# Nanobody substitutions at a strand of nucleoside 2-deoxyribosyltransferase

A histidine on a strand of the target, nucleoside 2-deoxyribosyltransferase, lay at the centre of the site addressed by a 126-residue nanobody. All structures, and all judgements of whether binding rose, fell or held, were computed rather than measured.

Target sequence: MEYAYAEGVHWRKDIESWLKTHLGHETFNPNDESDKFFKNHYPNVNFREIKNHNIKLYKEIAEKLVEIDTNEIAKNSDYVICYWDDGAAKGAGTKGEITMAKYFNKPVYLVTSHSFSSIPGWVIGCATHIFNNFDELKNFLLNTYKK

Starting nanobody: QVQLVESGGGPVEAGGSLRLSCAASGRTFSTKAMAWFRQAPGKEREFLSVLYPGGGKASIADSVKGRFTMSRDPAKITVYLQMNGLKPEDTAVYYCAAGILISYSGGRTEFFAADWGQGTQVTVSS

Folding the sequences together gives this model.
Amino acid sequence: MEYAYAEGVHWRKDIESWLKTHLGHETFNPNDESDKFFKNHYPNVNFREIKNHNIKLYKEIAEKLVEIDTNEIAKNSDYVICYWDDGAAKGAGTKGEITMAKYFNKPVYLVTSHSFSSIPGWVIGCATHIFNNFDELKNFLLNTYKK
Amino acid sequence: QVQLVESGGGPVEAGGSLRLSCAASGRTFSTKAMAWFRQAPGKEREFLSVLYPGGGKASIADSVKGRFTMSRDPAKITVYLQMNGLKPEDTAVYYCAAGILISYSGGRTEFFAADWGQGTQVTVSS
């Protein structure tokens, strides 16, 4: 899942810059925080590789990453932006994140180029508002949050 | 499911005001879009206003713009429709709905109701 996931990660950087510039909103980017976490605490660990060799260490690290991500959603986020693509459809992390957001009554703004009929019912149930593209999301955010 | 109960309807003279309330139950009230509709005798339901989830700005139909205002209370368990300058043509059953918004390319946004209230009658006399 190299190209599709990397492209999904790229959308976070673009929206972070836009949010800061136009709304003054700060963001939690789990990919950047994961990278910082590994650099600071496990700089010599190949996390993907140790899944095959050291399940105890893998579990320890994975648990800490889940705790960081879930705490940020539950305690520090005012809303969640989710890009629903083929990578998100296959990954457990995105589904977990929006479920946590729904449970803690955080708005979930879902962006997808997929048709409404192709989105899993659980994902639709977690969504607060669905947008066909980021331009529609940006227009909504300006109308909702700009003073 | 969200259970919705409208209140505040009744008879009113032309030029008068009414404030409709919609009490919602359910744990996810703050994460649903809330809307008001009305249905006059022999006509289809007419969209009036939607309050976006997450404290978003209300959208209101042109036919009632400047006269009707939608709001949500601080506890976010009740939505209101403030109706001013009422006219006989505003006579209808008024419905509250909860649902989801979808925003399409080109700026079109649709509201899909999942739950409806029972309605409250508003009758405006001349």

Numbering ran sequentially along each chain, without an antibody scheme. Binder residues 100 to 103, in the CDR3 loop, lay alongside target His129 and formed backbone hydrogen bonds with target Ile130 and Asn132. Each mutant was compared with the template, meaning the best design up to that point.

## The central strand and its neighbouring loops

The first mutant combined binder Thr28 to Gly in CDR1 with Ser103 to Asp in CDR3. Thr28 had grazed target Asn105, while Ser103 had hydrogen-bonded to target His129, rested against Phe131 and paired with the backbone of Ile130 and Asn132. The mutant was predicted to be a worse binder than the template, and could not be placed reliably. A carboxylate near target Glu136 may have been unfavourable, but the two substitutions were not separated.

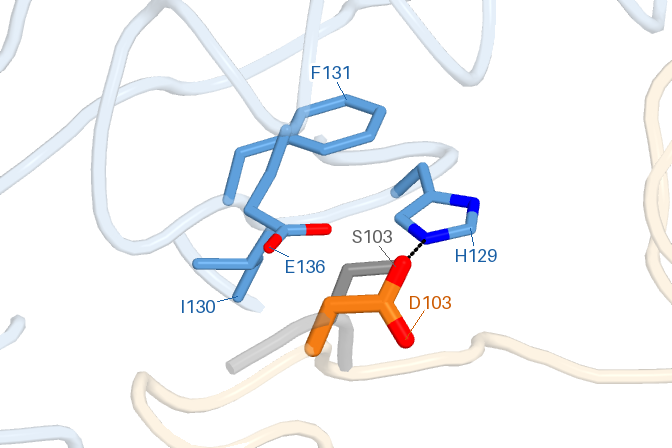
Binder Ser103 to Asp beside target His129, Phe131 and Glu136, with the old side chain gray, the new one orange and target residues blue. Only one of the repeated predictions is pictured each time, with dashes for its possible hydrogen bonds; the description keeps to bonds found in a majority of the models.

Binder Pro53 to Trp altered a CDR2 residue that had leaned on target Thr128. The substitution registered as a predicted affinity loss. No dependable complex emerged, perhaps because the indole was too large or the loop needed proline's rigidity.

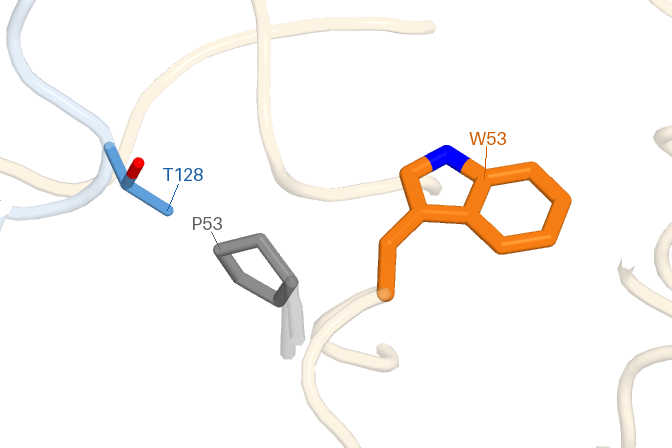
Binder Pro53 to Trp, overlaid on the template's pose, near target Thr128.

Binder Ser103 to Gly removed the side chain facing target His129 and Phe131. Binding was expected to decrease relative to the template, and the binding mode became uncertain. Glycine can still form backbone hydrogen bonds, so the missing hydroxyl or added flexibility was a plausible cause.

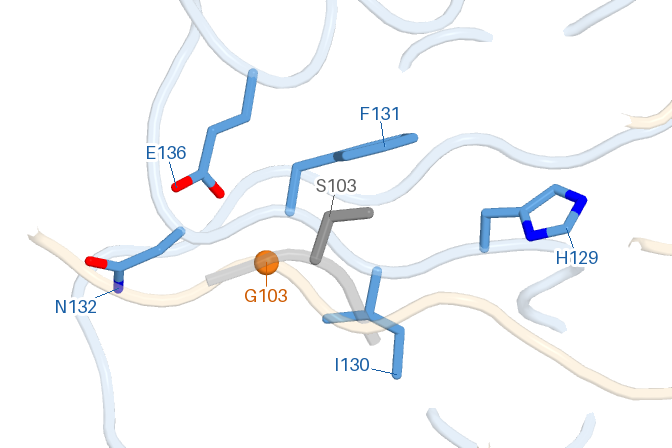
Binder Ser103 to Gly beside target His129, Ile130, Phe131 and Asn132.

Binder Ile102 to Arg replaced a hydrophobic residue that had packed against target Phe116 and Ile130. Computed affinity turned out higher, and this mutant became the template. Arginine kept both contacts and added hydrogen bonds to target Asn132 and the backbone of Thr112 and His114. Its aliphatic stem probably stood in for isoleucine while its guanidinium reached polar groups beyond. Elsewhere, binder Tyr52 gained contact with target His129, and binder Gly107 lost a backbone hydrogen bond to target Glu136.

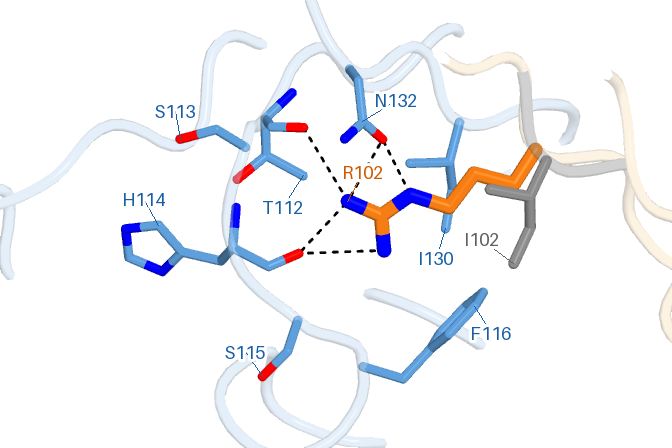
Binder Ile102 to Arg among target Thr112, His114, Phe116, Ile130 and Asn132.

Binder Ile100 to Tyr changed the CDR3 residue lying against target Ala127, Thr128 and Ile130. The mutant was modelled as a far worse binder than the template, with no trustworthy placement. A long aromatic side chain with a polar tip probably fitted poorly where compact isoleucine had sat.

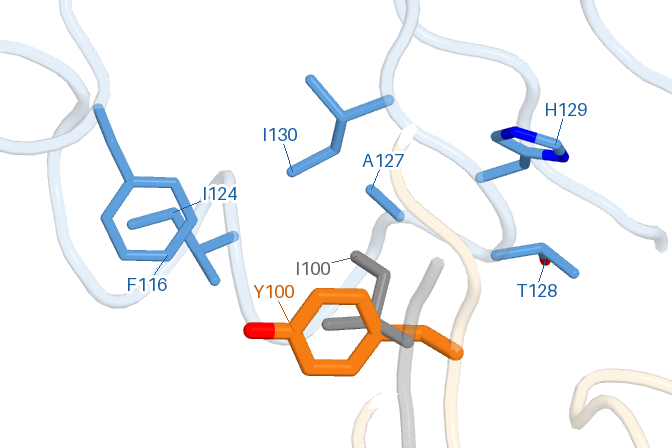
Binder Ile100 to Tyr near target Ala127, Thr128 and Ile130.

Binder Ser103 to Tyr enlarged the hydrogen-bonding partner of target His129. The calculation flagged a loss of affinity. Tyrosine preserved the backbone pairing and packed against target His129, Phe131 and Phe140, but the hydrogen bond to His129 disappeared. Binder Tyr52 lost its contacts with target His129 and Phe140, and packing shifted around binder Thr31, Pro53 and Ile100. The ring apparently gained its contacts at a neighbour's expense.

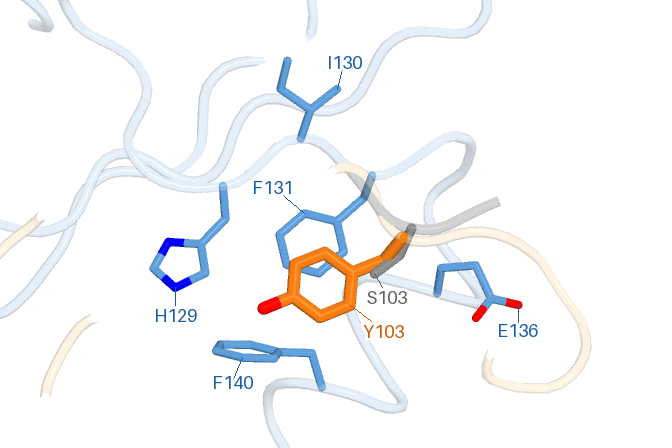
Binder Ser103 to Tyr beside target His129, Phe131 and Phe140.

## CDR3 from the strand to target Asn132 and Glu136

Binder Tyr104 to Gln exchanged a residue that had rested on target Asn132. With this substitution, binding was expected to fall far below that of the template. The complex could not be modelled with confidence, suggesting that a flexible amide was no replacement for the broad ring.

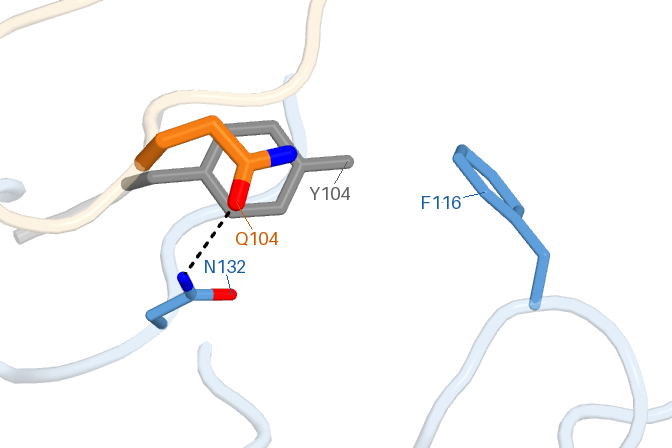
Binder Tyr104 to Gln near target Phe116 and Asn132.

Binder Gly107 to Asp added a side chain where the template only brushed target Glu136. Predicted affinity came out about the same, and the template was retained. Aspartate found no persistent partner, and binder Ser105 lost its hydrogen bond to target Asn133. The carboxylate may simply have faced solvent.

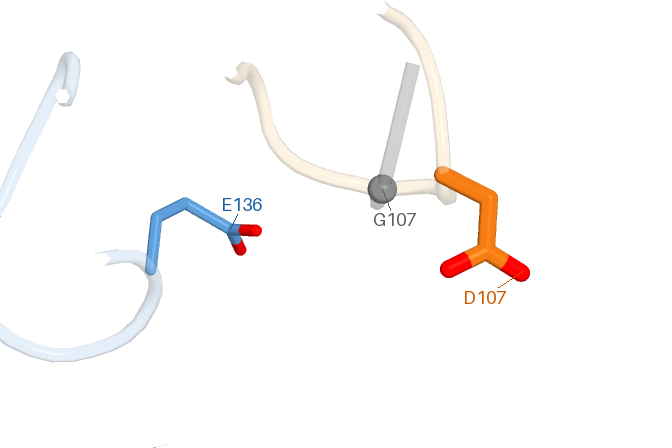
Binder Gly107 to Asp near target Glu136.

Binder Leu101 to Phe was paired with Arg102 to Pro. Leu101 had packed against target His129 and bonded to the Ile130 backbone, while Arg102 had engaged target Thr112, His114, Phe116, Ile130 and Asn132. The mutant was predicted to bind far worse than the template, and its position was unresolved. Proline lacks both the guanidinium and a backbone NH and could have distorted the pairing, although phenylalanine may also have contributed.

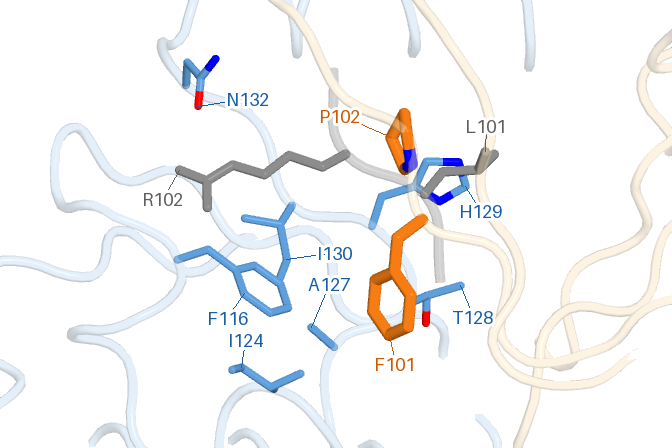
Binder Leu101 to Phe and Arg102 to Pro near target Phe116, His129, Ile130 and Asn132.

Binder Tyr104 to Lys put a positive charge in place of the ring adjoining target Asn132. This registered as a large predicted affinity loss, without a credible bound arrangement. Like glutamine, lysine offered no flat surface, which may have mattered more than its charge.

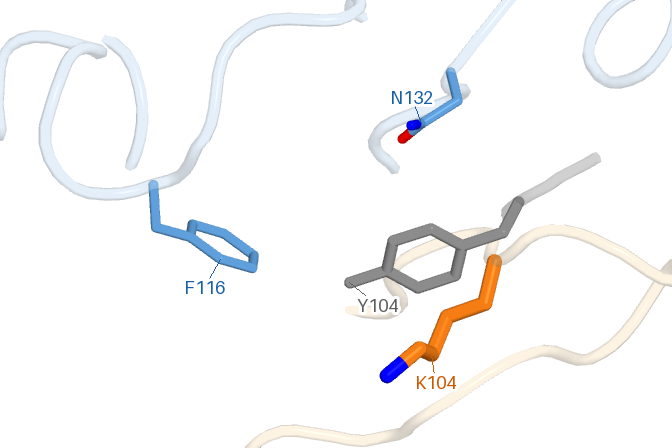
Binder Tyr104 to Lys, overlaid on the template's pose, near target Phe116 and Asn132.

Binder Ser103 to Leu exchanged the hydroxyl beside target His129 for a branched hydrocarbon. Binding was expected to drop sharply relative to the template, and no reliable complex was obtained. Together with the other substitutions here, this suggested a need for a side chain that was both small and able to hydrogen-bond.

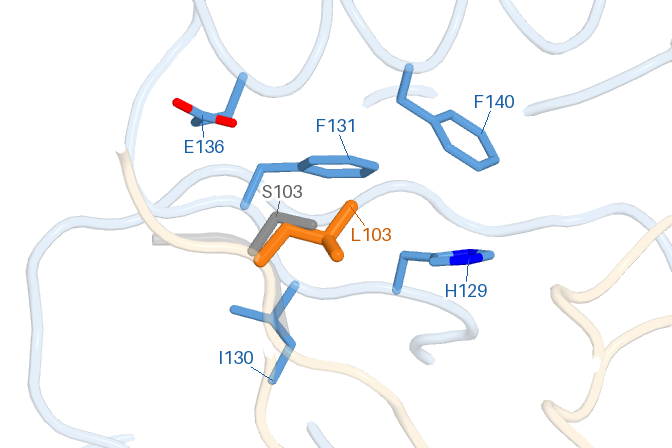
Binder Ser103 to Leu beside target His129, Phe131 and Phe140.

Binder Gly107 to Val revisited the position in glancing contact with target Glu136. Computed affinity turned out much lower, and the nanobody had no well-defined placement. So slight a contact did not explain the loss. Because aspartate had been tolerated, valine's branching next to the backbone may have disturbed the loop's shape.

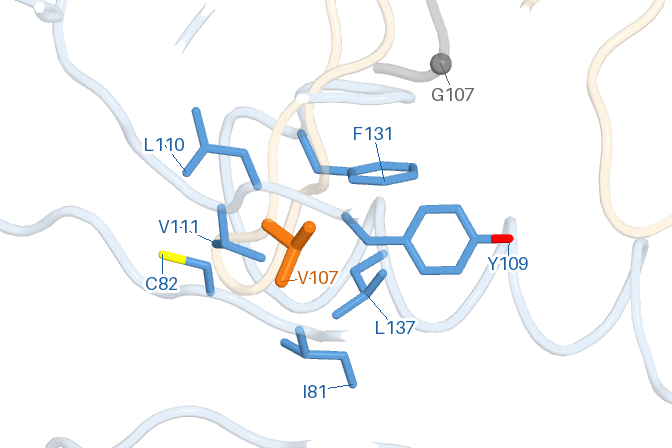
Binder Gly107 to Val, overlaid on the template's pose, with target Tyr109, Phe131 and Leu137.

Binder Tyr104 to Gly deleted the side chain next to target Asn132. The mutant was modelled as a far poorer binder than the template and could not be positioned confidently. The three replacements together implied that the ring supported the interface, the conformation of CDR3, or both.

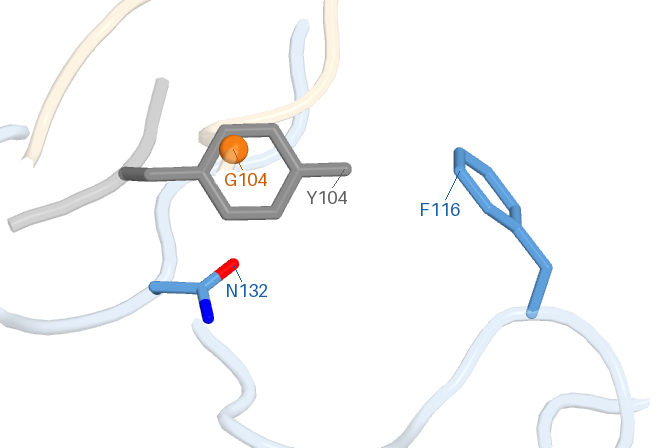
Binder Tyr104 to Gly, overlaid on the template's pose, near target Phe116 and Asn132.

## CDR1 and CDR2 alongside the CDR3 contacts

Binder Arg27 to Leu accompanied Leu101 to Asn. Arg27, in CDR1, had hydrogen-bonded to the backbone of target Tyr103, and Leu101 had engaged target His129 and Ile130. The calculation flagged a large affinity loss and left the binding mode undetermined. Losing either the polar contact or the hydrophobic packing could have been responsible.

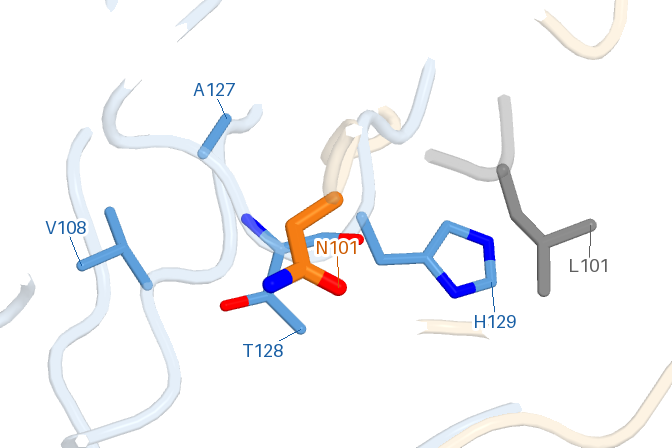
Binder Leu101 to Asn, overlaid on the template's pose, near target Ala127, Thr128 and His129.

Binder Arg102 to Lys kept the charge of the residue that had hydrogen-bonded to target Thr112, His114 and Asn132. Binding was expected to decrease greatly relative to the template, and no convincing complex was found. Charge alone seemed insufficient, probably because a single amine cannot span several acceptors as a planar guanidinium can.

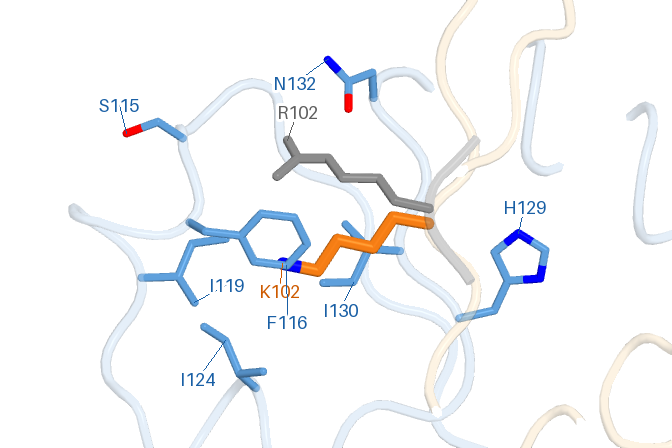
Binder Arg102 to Lys, overlaid on the template's pose, near target Phe116, Ile130 and Asn132.

Binder Lys32 to Arg in CDR1 was combined with Gly54 to Trp in CDR2. Lys32 had sat near the like charge of target Lys102, and Gly54 had scarcely reached target Thr144. Predicted affinity came out higher, and both substitutions entered the template. Arg32 made no lasting target contact, whereas Trp54 packed against target Asn105, Pro107 and Thr128. Reduced repulsion, added packing or both may have helped.

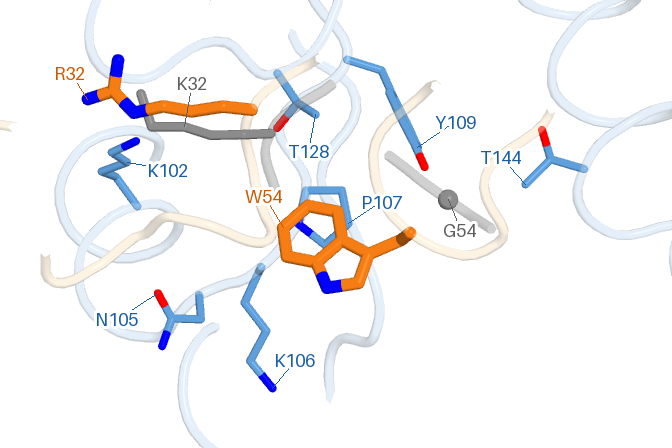
Binder Lys32 to Arg and Gly54 to Trp with target Lys102, Asn105, Pro107 and Thr128.

Binder Leu101 to Phe was next joined with Gly107 to Ile. The leucine had contacted target His129 and Ile130, and the glycine had skimmed target Glu136. The mutant was predicted to be a much weaker binder than the template, with no secure placement. Isoleucine branches as valine does, but phenylalanine had also appeared in an earlier unfavourable pair, so neither could be singled out.

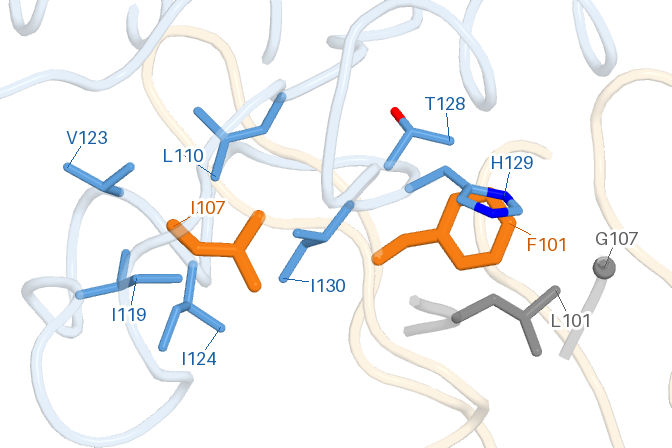
Binder Leu101 to Phe and Gly107 to Ile, overlaid on the template's pose, with target Thr128, His129 and Ile130.

Binder Trp54 to Pro replaced the indole lying across target Asn105, Pro107 and Thr128. The substitution registered as a predicted affinity gain and was carried forward. Proline kept only the contact with target Pro107. Binder Thr31 also gained packing there but lost a hydrogen bond to target Lys102, and binder Ile100 lost contact with target Thr128. These contacts did not readily explain the gain; consecutive prolines may have held CDR2 in a suitable shape.

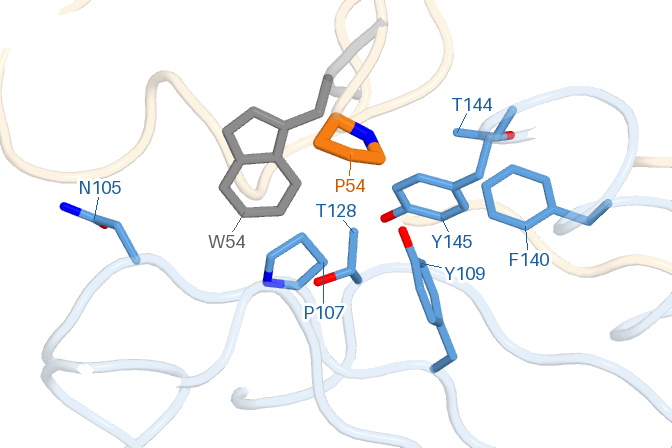
Binder Trp54 to Pro near target Asn105, Pro107 and Thr128.

## The whole interface

The best design carried Lys32 to Arg, Gly54 to Pro and Ile102 to Arg. It was predicted to bind far better than the starting nanobody, and its interface was modelled with confidence.

Final nanobody: QVQLVESGGGPVEAGGSLRLSCAASGRTFSTRAMAWFRQAPGKEREFLSVLYPPGGKASIADSVKGRFTMSRDPAKITVYLQMNGLKPEDTAVYYCAAGILRSYSGGRTEFFAADWGQGTQVTVSS

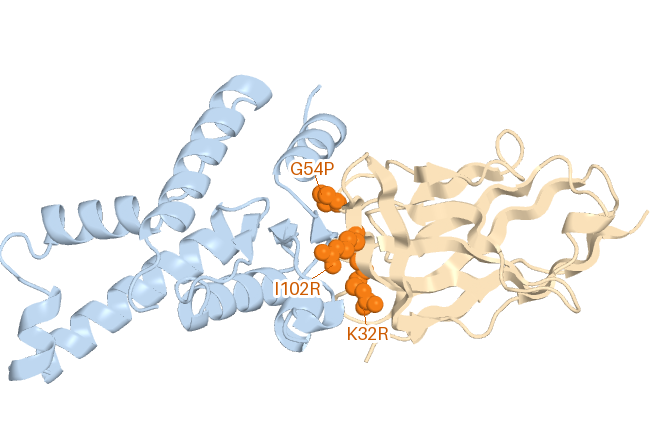
The final complex, with the target pale blue, the binder pale orange and side chains that differ from the start as orange spheres.

The predictions favoured a binder whose CDR3 residues 100 to 104 carried the interface, pairing backbone to backbone with target Ile130 and Asn132. They preferred compact, hydrophobic isoleucine at 100, a small hydroxyl at 103 for target His129, and tyrosine's ring at 104. At 102 they favoured arginine, which combined packing against target Phe116 with several hydrogen bonds. Leucine remained at 101, although its replacements were tested only in pairs. Around this core, the preferred binder had prolines at 53 and 54, against target Thr128 and Pro107, and arginine at 32, whose contribution was never isolated.

The predictions disfavoured large aromatics at binder positions 53 and 100, lysine at 102, and every tested replacement of Ser103 or Tyr104. Binder position 107 accepted glycine or aspartate, but side chains branching next to the backbone appeared best avoided.